The target is the aminotransferase class I/classII large domain-containing protein from a Dehalococcoidia bacterium.

Target sequence: MMEKFRIRRKIVHEGLNSIEGIDCRLPLGAFYAFPNISGTGLTSSEFAGKAFDEYGVALLSGTAFGKYGDNYIRISFANSEDNLSLAIDRLSKMIKDLH

Starting nanobody, numbered sequentially along the chain: DVQLVESGGGLVQAGGSLRVSCAASGRKFFIPVTGWFRQAPGKEREFVAAIDKYYENTYYADSVKGRFTISRDSAKNTVYLQMNSLKPEDTAVYYCAAKRTLAPERAPLPDAYDYWGQGTQVTVSS

Predicted structure:
């Protein structure tokens, strides 16, 4: 069980950091990552809205944590490895498509 | 974008061995699965082998099981295909390919791969 948790964390950490404009510290919490998305040119609400509405990736805007959270989003990695890799691919495509 | 470069192809006698390499390069990339495909003249591209980055699970076409071994060197972003007991029917251009999702049931499917190398020729003489 703990092996799958470590792999899911690794997928999310490595995958998010592979996307232009996203910087993700190694997650310390149980099931969440909090990447900084300020380099994308989107606010956290724009990022979360676009991810859900256009790319099918559910995540939480950092504004749920107060005004200083606008540079961040929360993404759960309590999901299968396959679904996590798909989410990373979709977010990568979303950022590529901004141009 | 990711670039994949194959190397190590060449001419070898039947029963011999050869190792081909696939080096991935580029700025910020995510490649959970790397695979090898091959194409002989007049034939369709066929699956040879694949390896995932996270569990290092390996997948092989039946025609190469027990003779070919796929492996990775994560420090060099390089995937190797060790080909032993080579037969003339192994003669083909060998292509490295990269898949952006895990989805292991799709590892044998060329359509599941997002990036392709230019290929390296392997020729096995009688």
């Amino acid at each position: 069980m703990m092996e799958k948790f470590r792999i899911r964390r690794k997928i999310v950490h490595e995958g998010l950091n592979s996307i232009e404009g996203i910087d993700c510290r190694l997650p310390l919490g149980a099931f969440y990552a909090f990447p900084n998305i300020s380099g994308t040119g989107l606010t956290s609400s724009e990022f979360a809205g676009k991810a859900f509405d256009e790319y099918g990736v559910a995540l939480l805007s950092g504004t749920a944590f107060g005004k200083y959270g606008d540079n961040y989003i929360r993404i759960s990695f309590a999901n299968s490895e396959d679904n996590l890799s798909l989410a990373i691919d979709r977010l990568s495509k979303m950022i590529k498509d901004l141009h | 974008d990711v670039q994949l470069v194959e190397s190590g192809g060449g001419l070898v006698q039947a029963g011999g061995s050869l190792r081909v390499s696939c080096a991935a390069s580029g700025r910020k990339f995510f490649i959970p699965v790397t695979g090898w495909f091959r194409q002989a003249p007049g034939k369709e591209r066929e699956f040879v082998a694949a390896i995932d980055k996270y569990y290092e699970n390996t997948y092989y076409a039946d025609s190469v099981k027990g003779r070919f071994t796929i492996s990775r060197d994560s420090a060099k972003n390089t995937v190797y295909l060790q080909m032993n007991s080579l037969k003339p029917e192994d003669t083909a251009v060998y292509y490295c390919a990269a898949k952006r999702t895990l989805a292991p049931e799709r590892a044998p499917l060329p359509d599941a791969y997002d990036y392709w190398g230019q290929g390296t020729q392997v020729t096995v003489s009688s």

The structures and changes in binding described here are all computed, not measured.

With F30->R in CDR1, the binder is predicted to fall far short of the starting design. The original phenylalanine packs against the target's I11, G15, S85 and I88, whereas the arginine variant cannot be placed on the target with confidence. This patch is largely nonpolar, so it probably offers a charged side chain little compensation for leaving water.

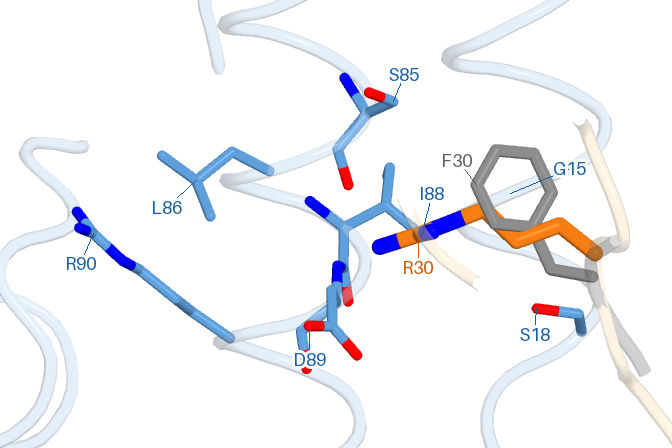
F30->R laid onto the starting pose near the target's G15, S85 and I88, with the old side chain gray, the new one orange and target residues blue. Dashes in these pictures mark polar contacts in a single prediction; some don't hold up in repeat predictions, and the text doesn't count them.

What I31->A produces in the prediction is weaker binding. Neither side chain at this CDR1 position keeps steady contact with the target, but the binder's R27 loses its salt bridge to the target's E20. The isoleucine may help support the loop, which would make its contribution indirect.

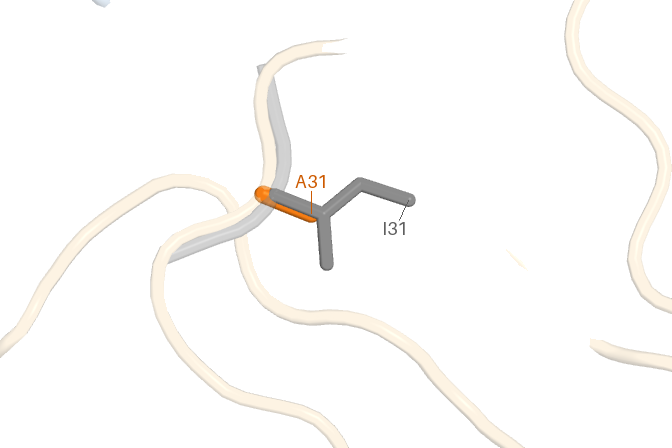
I31->A, with no target residue close enough to be drawn.

If the binder carries Y54->T in CDR2, it is expected to bind much less strongly. The tyrosine lies against the target's I7, K10 and I11 and hydrogen bonds to its E14. With threonine, no reliable pose emerges. Threonine also has a hydroxyl, but it probably lacks both the reach to deliver it and the broad surface to cover the isoleucines.

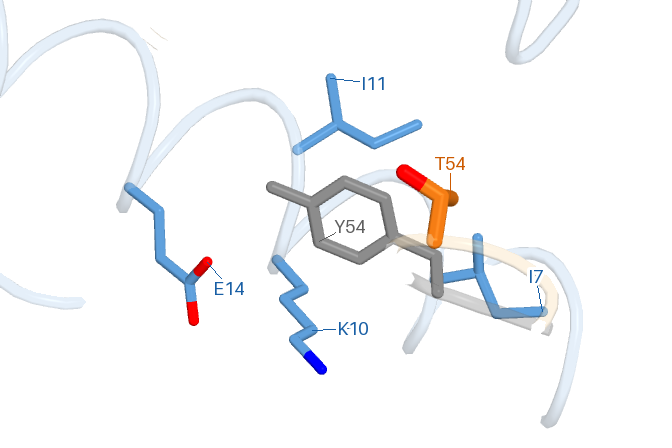
Y54->T beside the target's I7, K10, I11 and E14.

Introduced into CDR1, F29->P improves the predicted affinity. The phenylalanine only grazes the target's S18, and the proline makes no lasting contact. Elsewhere, the binder's Y115 gains a hydrogen bond to the target's K96, while its R27 and F30 lose touch with the target's E20 and S85, respectively. These exchanges do not obviously explain the gain, although proline may restrict the loop to a useful shape. This design becomes the current lead.

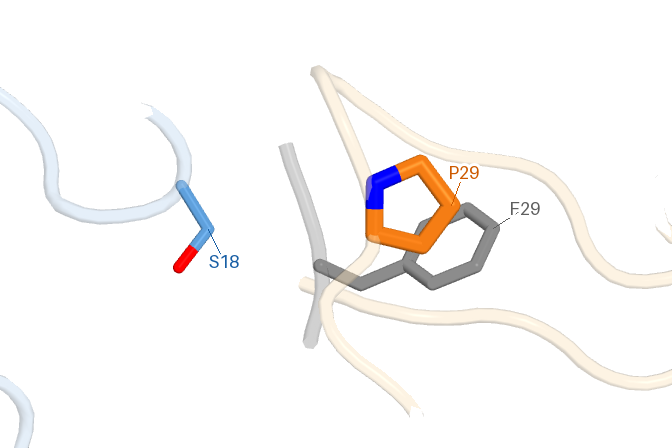
F29->P near the target's S18.

My read of the prediction for P32->A is a loss in affinity. This CDR1 proline just brushes the target's S85, and alanine has no steady contact. More happens at a distance: the binder loses the D1 salt bridge to target K96, the R100 hydrogen bond to target S92 and the A103 backbone hydrogen bond to target D82. Its R100 also comes near the target's like-charged K93. Such scattered effects suggest that the proline helps set how the binder sits.

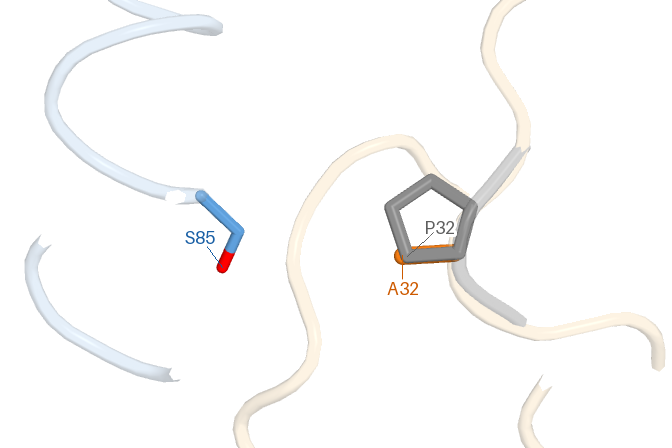
P32->A near the target's S85.

Following R100->Y in CDR3, the modelled binding is far weaker. Arginine forms a salt bridge with the target's D89 and a hydrogen bond with its S92. Tyrosine still packs on D89 and makes a backbone hydrogen bond to the target's S85, but it cannot pair charges. The binder's neighboring T101 and L102 also rearrange, losing packing on the target's L86 and D82, and L102 moves its backbone hydrogen bond from S85 to D82.

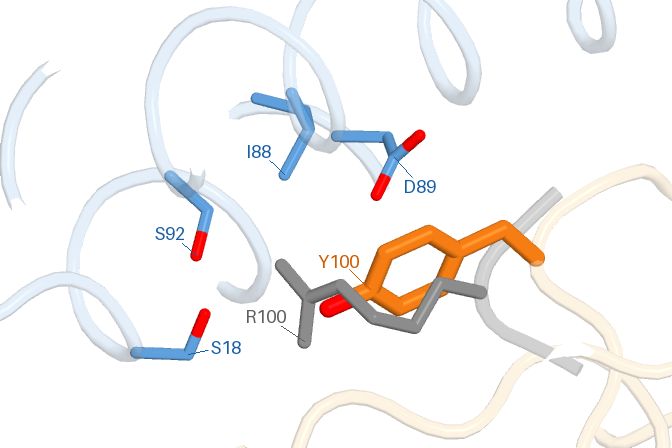
R100->Y among the target's I88, D89 and S92.

With L102->Y in CDR3, the binder is predicted to outbind the current lead. Like leucine, tyrosine packs on the target's E81 and D82 and keeps a backbone hydrogen bond to its S85. Packing on S85 passes from this position to the binder's F30, and the binder's Y115 lets go of the target's K96. A broad ring with a polar tip may suit this acidic surface, though the contacts alone do not settle it. The mutation joins F29->P in the current lead.

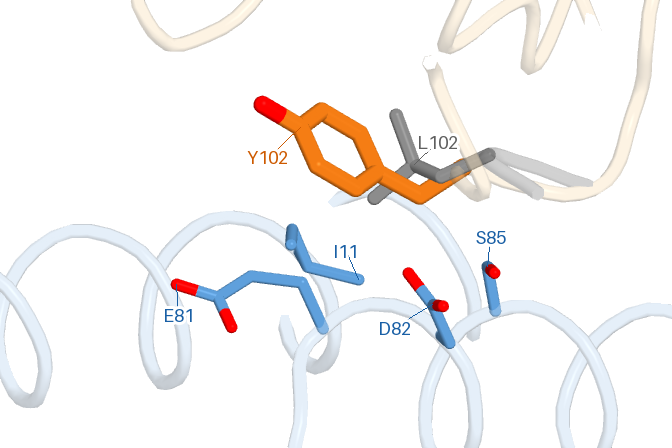
L102->Y beside the target's E81, D82 and S85.

What F30->H yields is much weaker predicted binding. Histidine touches the target's G15 and S18, giving up the I11, S85 and I88 that phenylalanine covers. The binder also loses the Y54 hydrogen bond to target E14 and the contacts of Y102 and A103 with target D82, while its R100 approaches the target's positive K96. A smaller, more polar ring seems a poor filling for the space between the two isoleucines.

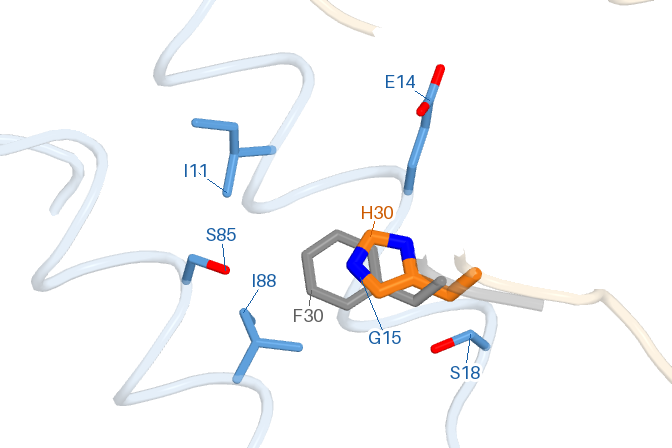
F30->H among the target's I11, G15, S18, S85 and I88.

If Y55->D is made in CDR2, the binder is expected to hold the target far less tightly. Tyrosine packs on the target's I7 and E81 and donates a hydrogen bond to E81. Aspartate retains only a glancing contact with I7. It is short, cannot normally donate that bond, and brings negative charge toward a glutamate, all plausible reasons for the loss.

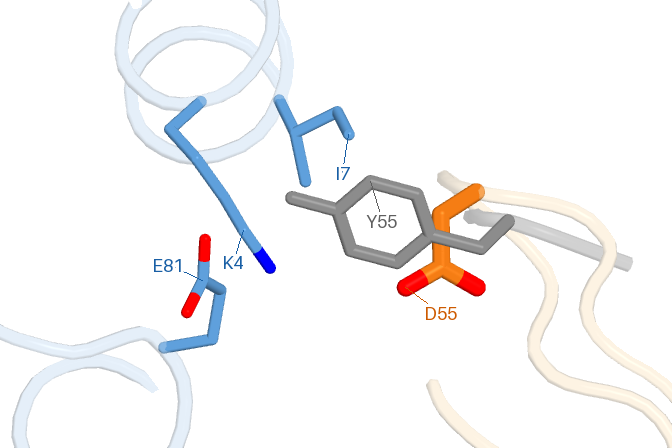
Y55->D near the target's K4, I7 and E81.

Placed in CDR1, P32->G severely compromises the computed affinity. The faint contact with the target's S85 disappears and the binder's T101 gains packing on the target's D89, which hardly accounts for so large a drop. Backbone flexibility is a likelier cause: proline is constrained, alanine is freer and glycine is freer still, matching the order of the outcomes.

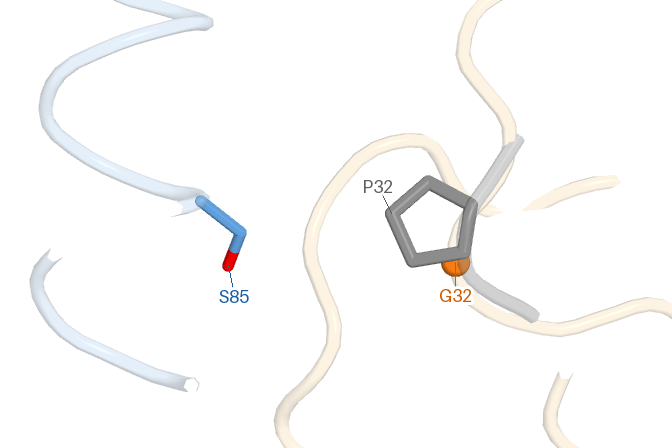
P32->G near the target's S85.

For A103->F in CDR3, the prediction points to a gain in affinity. Alanine contributes only a backbone hydrogen bond to the target's D82. Phenylalanine keeps that bond and adds packing against the target's D82 and L86, while the binder's T101 picks up the target's D89. The ring probably covers nonpolar surface that a methyl group leaves exposed. The current lead now carries F29->P, L102->Y and A103->F.

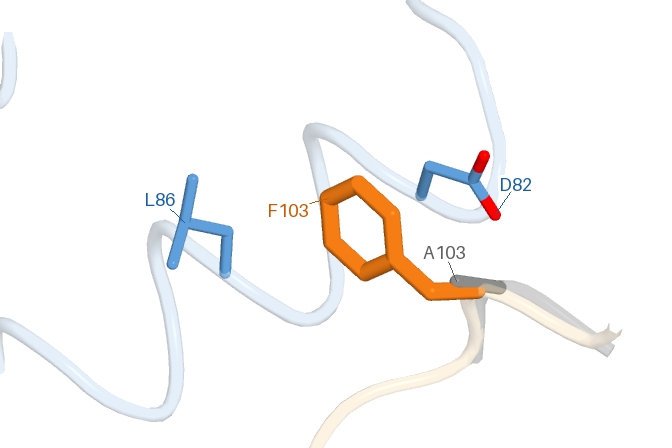
A103->F beside the target's D82 and L86.

After Y55->R, the binder is predicted to bind much more weakly. Arginine still packs on the target's I7 and replaces the hydrogen bond to its E81 with a salt bridge, but the surrounding fit shifts. The binder's Y54 and Y102 gain packing on the target's E14 and I11, while F30, T101 and Y102 lose it on the target's S85, L86 and D82, respectively. Since both charges do badly here, the shape and packing of the tyrosine probably matter more than charge pairing.

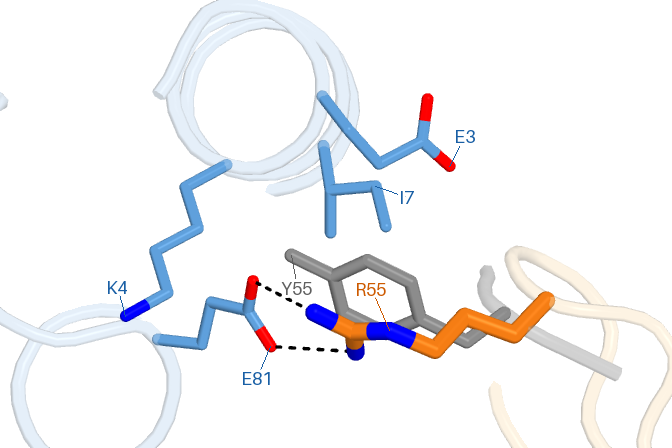
Y55->R near the target's E3, K4, I7 and E81.

With R100->Q, the modelled binder underperforms the current lead. Glutamine only skims the target's S85 and D89, so the salt bridge to D89 and the hydrogen bond to the target's S92 are gone. The binder's F30 also slips off S85. Polarity alone appears insufficient without arginine's length and positive charge.

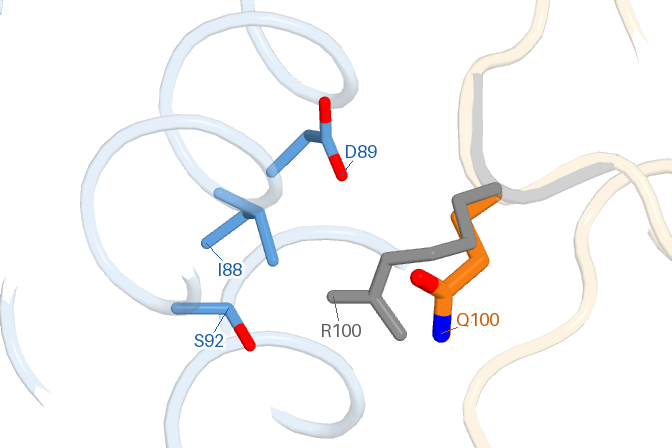
R100->Q near the target's I88, D89 and S92.

What F30->M brings is a steep fall in predicted affinity. Methionine keeps the target's I11 and G15 but misses its S85 and I88, and the binder's Y54 loses its hydrogen bond to the target's E14. New contacts from the binder's K28, Y55 and R100 to the target's N17, E3 and D89 do not compensate. Being hydrophobic is apparently not enough, and the site may need a rigid ring wide enough to span both sides.

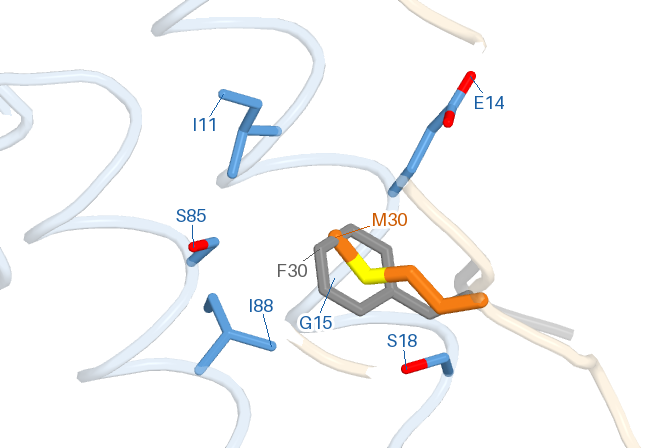
F30->M among the target's I11, G15, S85 and I88.

If the binder takes Y102->P, it is expected to bind far less strongly. Tyrosine packs on the target's E81 and D82 and hydrogen bonds through its backbone to the target's S85, whereas the proline variant has no dependable pose. Proline has no backbone NH to donate and restricts the chain's geometry, either of which could disrupt this stretch of CDR3.

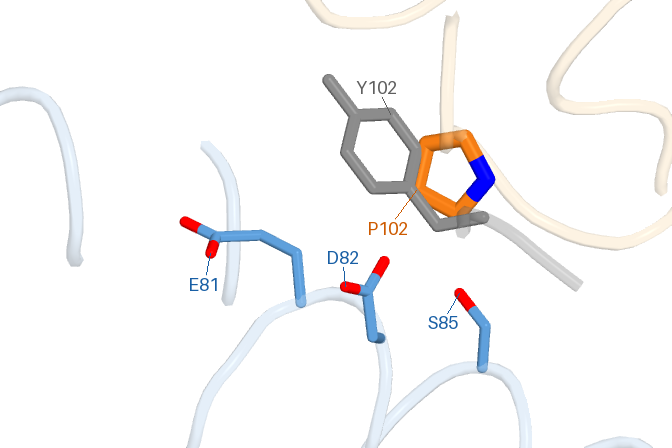
Y102->P beside the target's E81, D82 and S85.

Introduced into CDR2, K53->S leaves the predicted affinity about the same. The lysine's salt bridge to the target's E14 is lost, and serine makes no steady contact in its place. That ion pair may be worth little, as is common when both charges can interact with water instead. The current lead keeps K53.

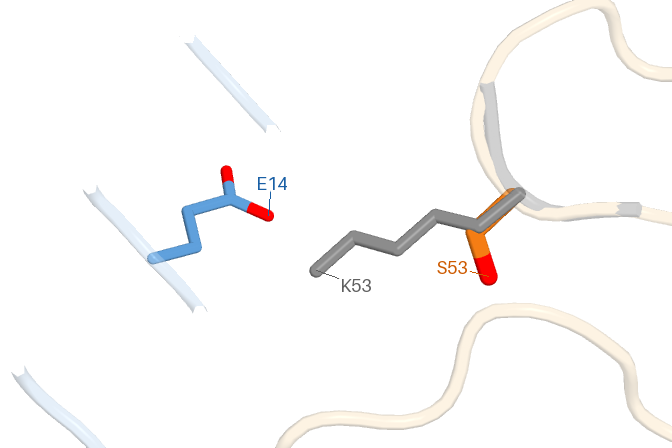
K53->S near the target's E14.

My reading of the prediction for F30->Y is a loss in affinity. Tyrosine keeps the target's G15 and I88 but trades its I11 and S85 for E14 and S18. The added hydroxyl probably nudges the ring toward more polar surroundings. The loss is smaller than with arginine, histidine or methionine, consistent with a site that prefers the shape of phenylalanine.

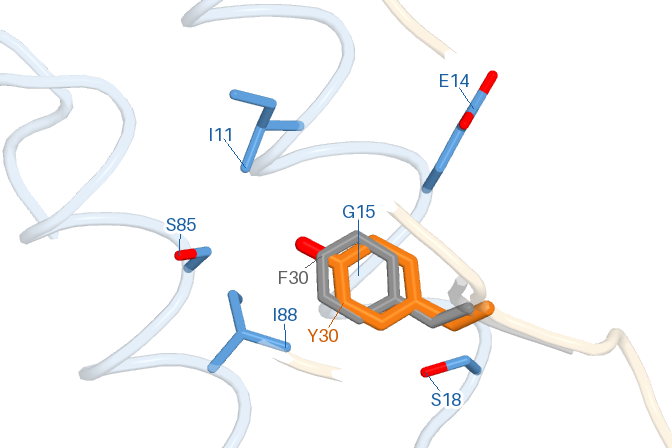
F30->Y among the target's I11, E14, G15, S18, S85 and I88.

Following R100->Y, this time in a lead that contains Y102 and F103, predicted binding is far weaker. Arginine's bonds to the target's D89 and S92 are removed, and the variant cannot be positioned with confidence. The aromatic neighbors evidently do not make up for the missing charge pair.

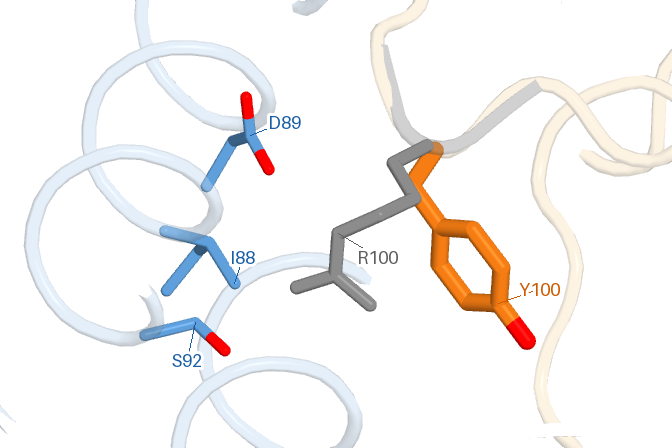
R100->Y laid onto the current lead's pose near the target's I88, D89 and S92.

With Y102->V, the binder is predicted to trail the current lead. Valine preserves the packing on the target's E81 and D82 and the backbone hydrogen bond to its S85. Nearby, the binder's T101 moves from the target's D89 to S85, and its F30 loses S85. The same partners need not mean the same fit: as with leucine, the smaller side chain may cover them less fully than tyrosine.

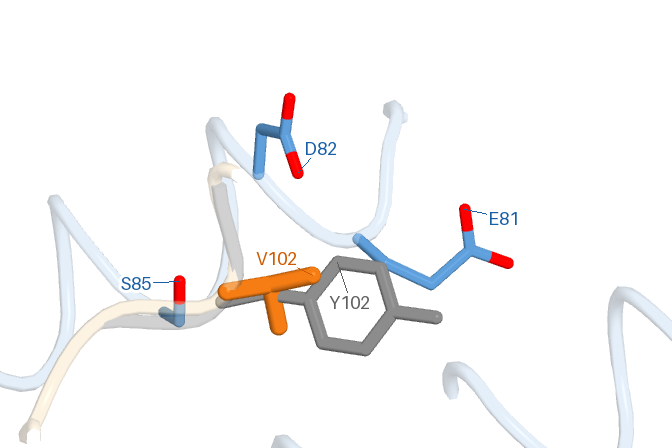
Y102->V beside the target's E81, D82 and S85.

The best design overall combines F29->P, L102->Y and A103->F. It is predicted to bind far better than the starting nanobody, with a confidently modelled interface.

Final sequence: DVQLVESGGGLVQAGGSLRVSCAASGRKPFIPVTGWFRQAPGKEREFVAAIDKYYENTYYADSVKGRFTISRDSAKNTVYLQMNSLKPEDTAVYYCAAKRTYFPERAPLPDAYDYWGQGTQVTVSS

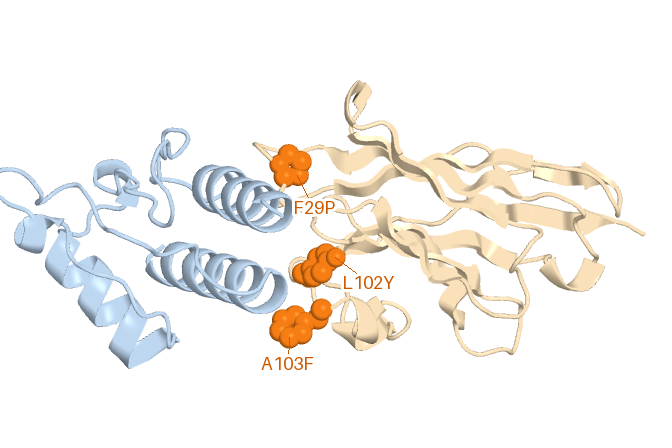
The final complex, with the target pale blue, the binder pale orange and side chains that differ from the start as orange spheres.

On this helical target surface, the predictions favor aromatic packing supported by a few polar bonds. The binder's position 30 needs phenylalanine to span the target's I11, G15, S85 and I88. Tyrosines at binder positions 54 and 55 cover the target's I7 and its neighbors while hydrogen bonding to its E14 and E81. In CDR3, the predictions prefer arginine at 100 for the target's D89 and S92, tyrosine at 102 against its E81 and D82, and phenylalanine at 103 against its D82 and L86, with both backbone hydrogen bonds intact. Prolines at binder positions 29 and 32 and isoleucine at 31 are also favored, probably for shaping CDR1, while the lysine at 53 appears dispensable.

The predictions argue against polar or flexible replacements at binder position 30, a small side chain at 54, either charge at 55, removing the charge at 100, proline at 102 and loosening the backbone at 32.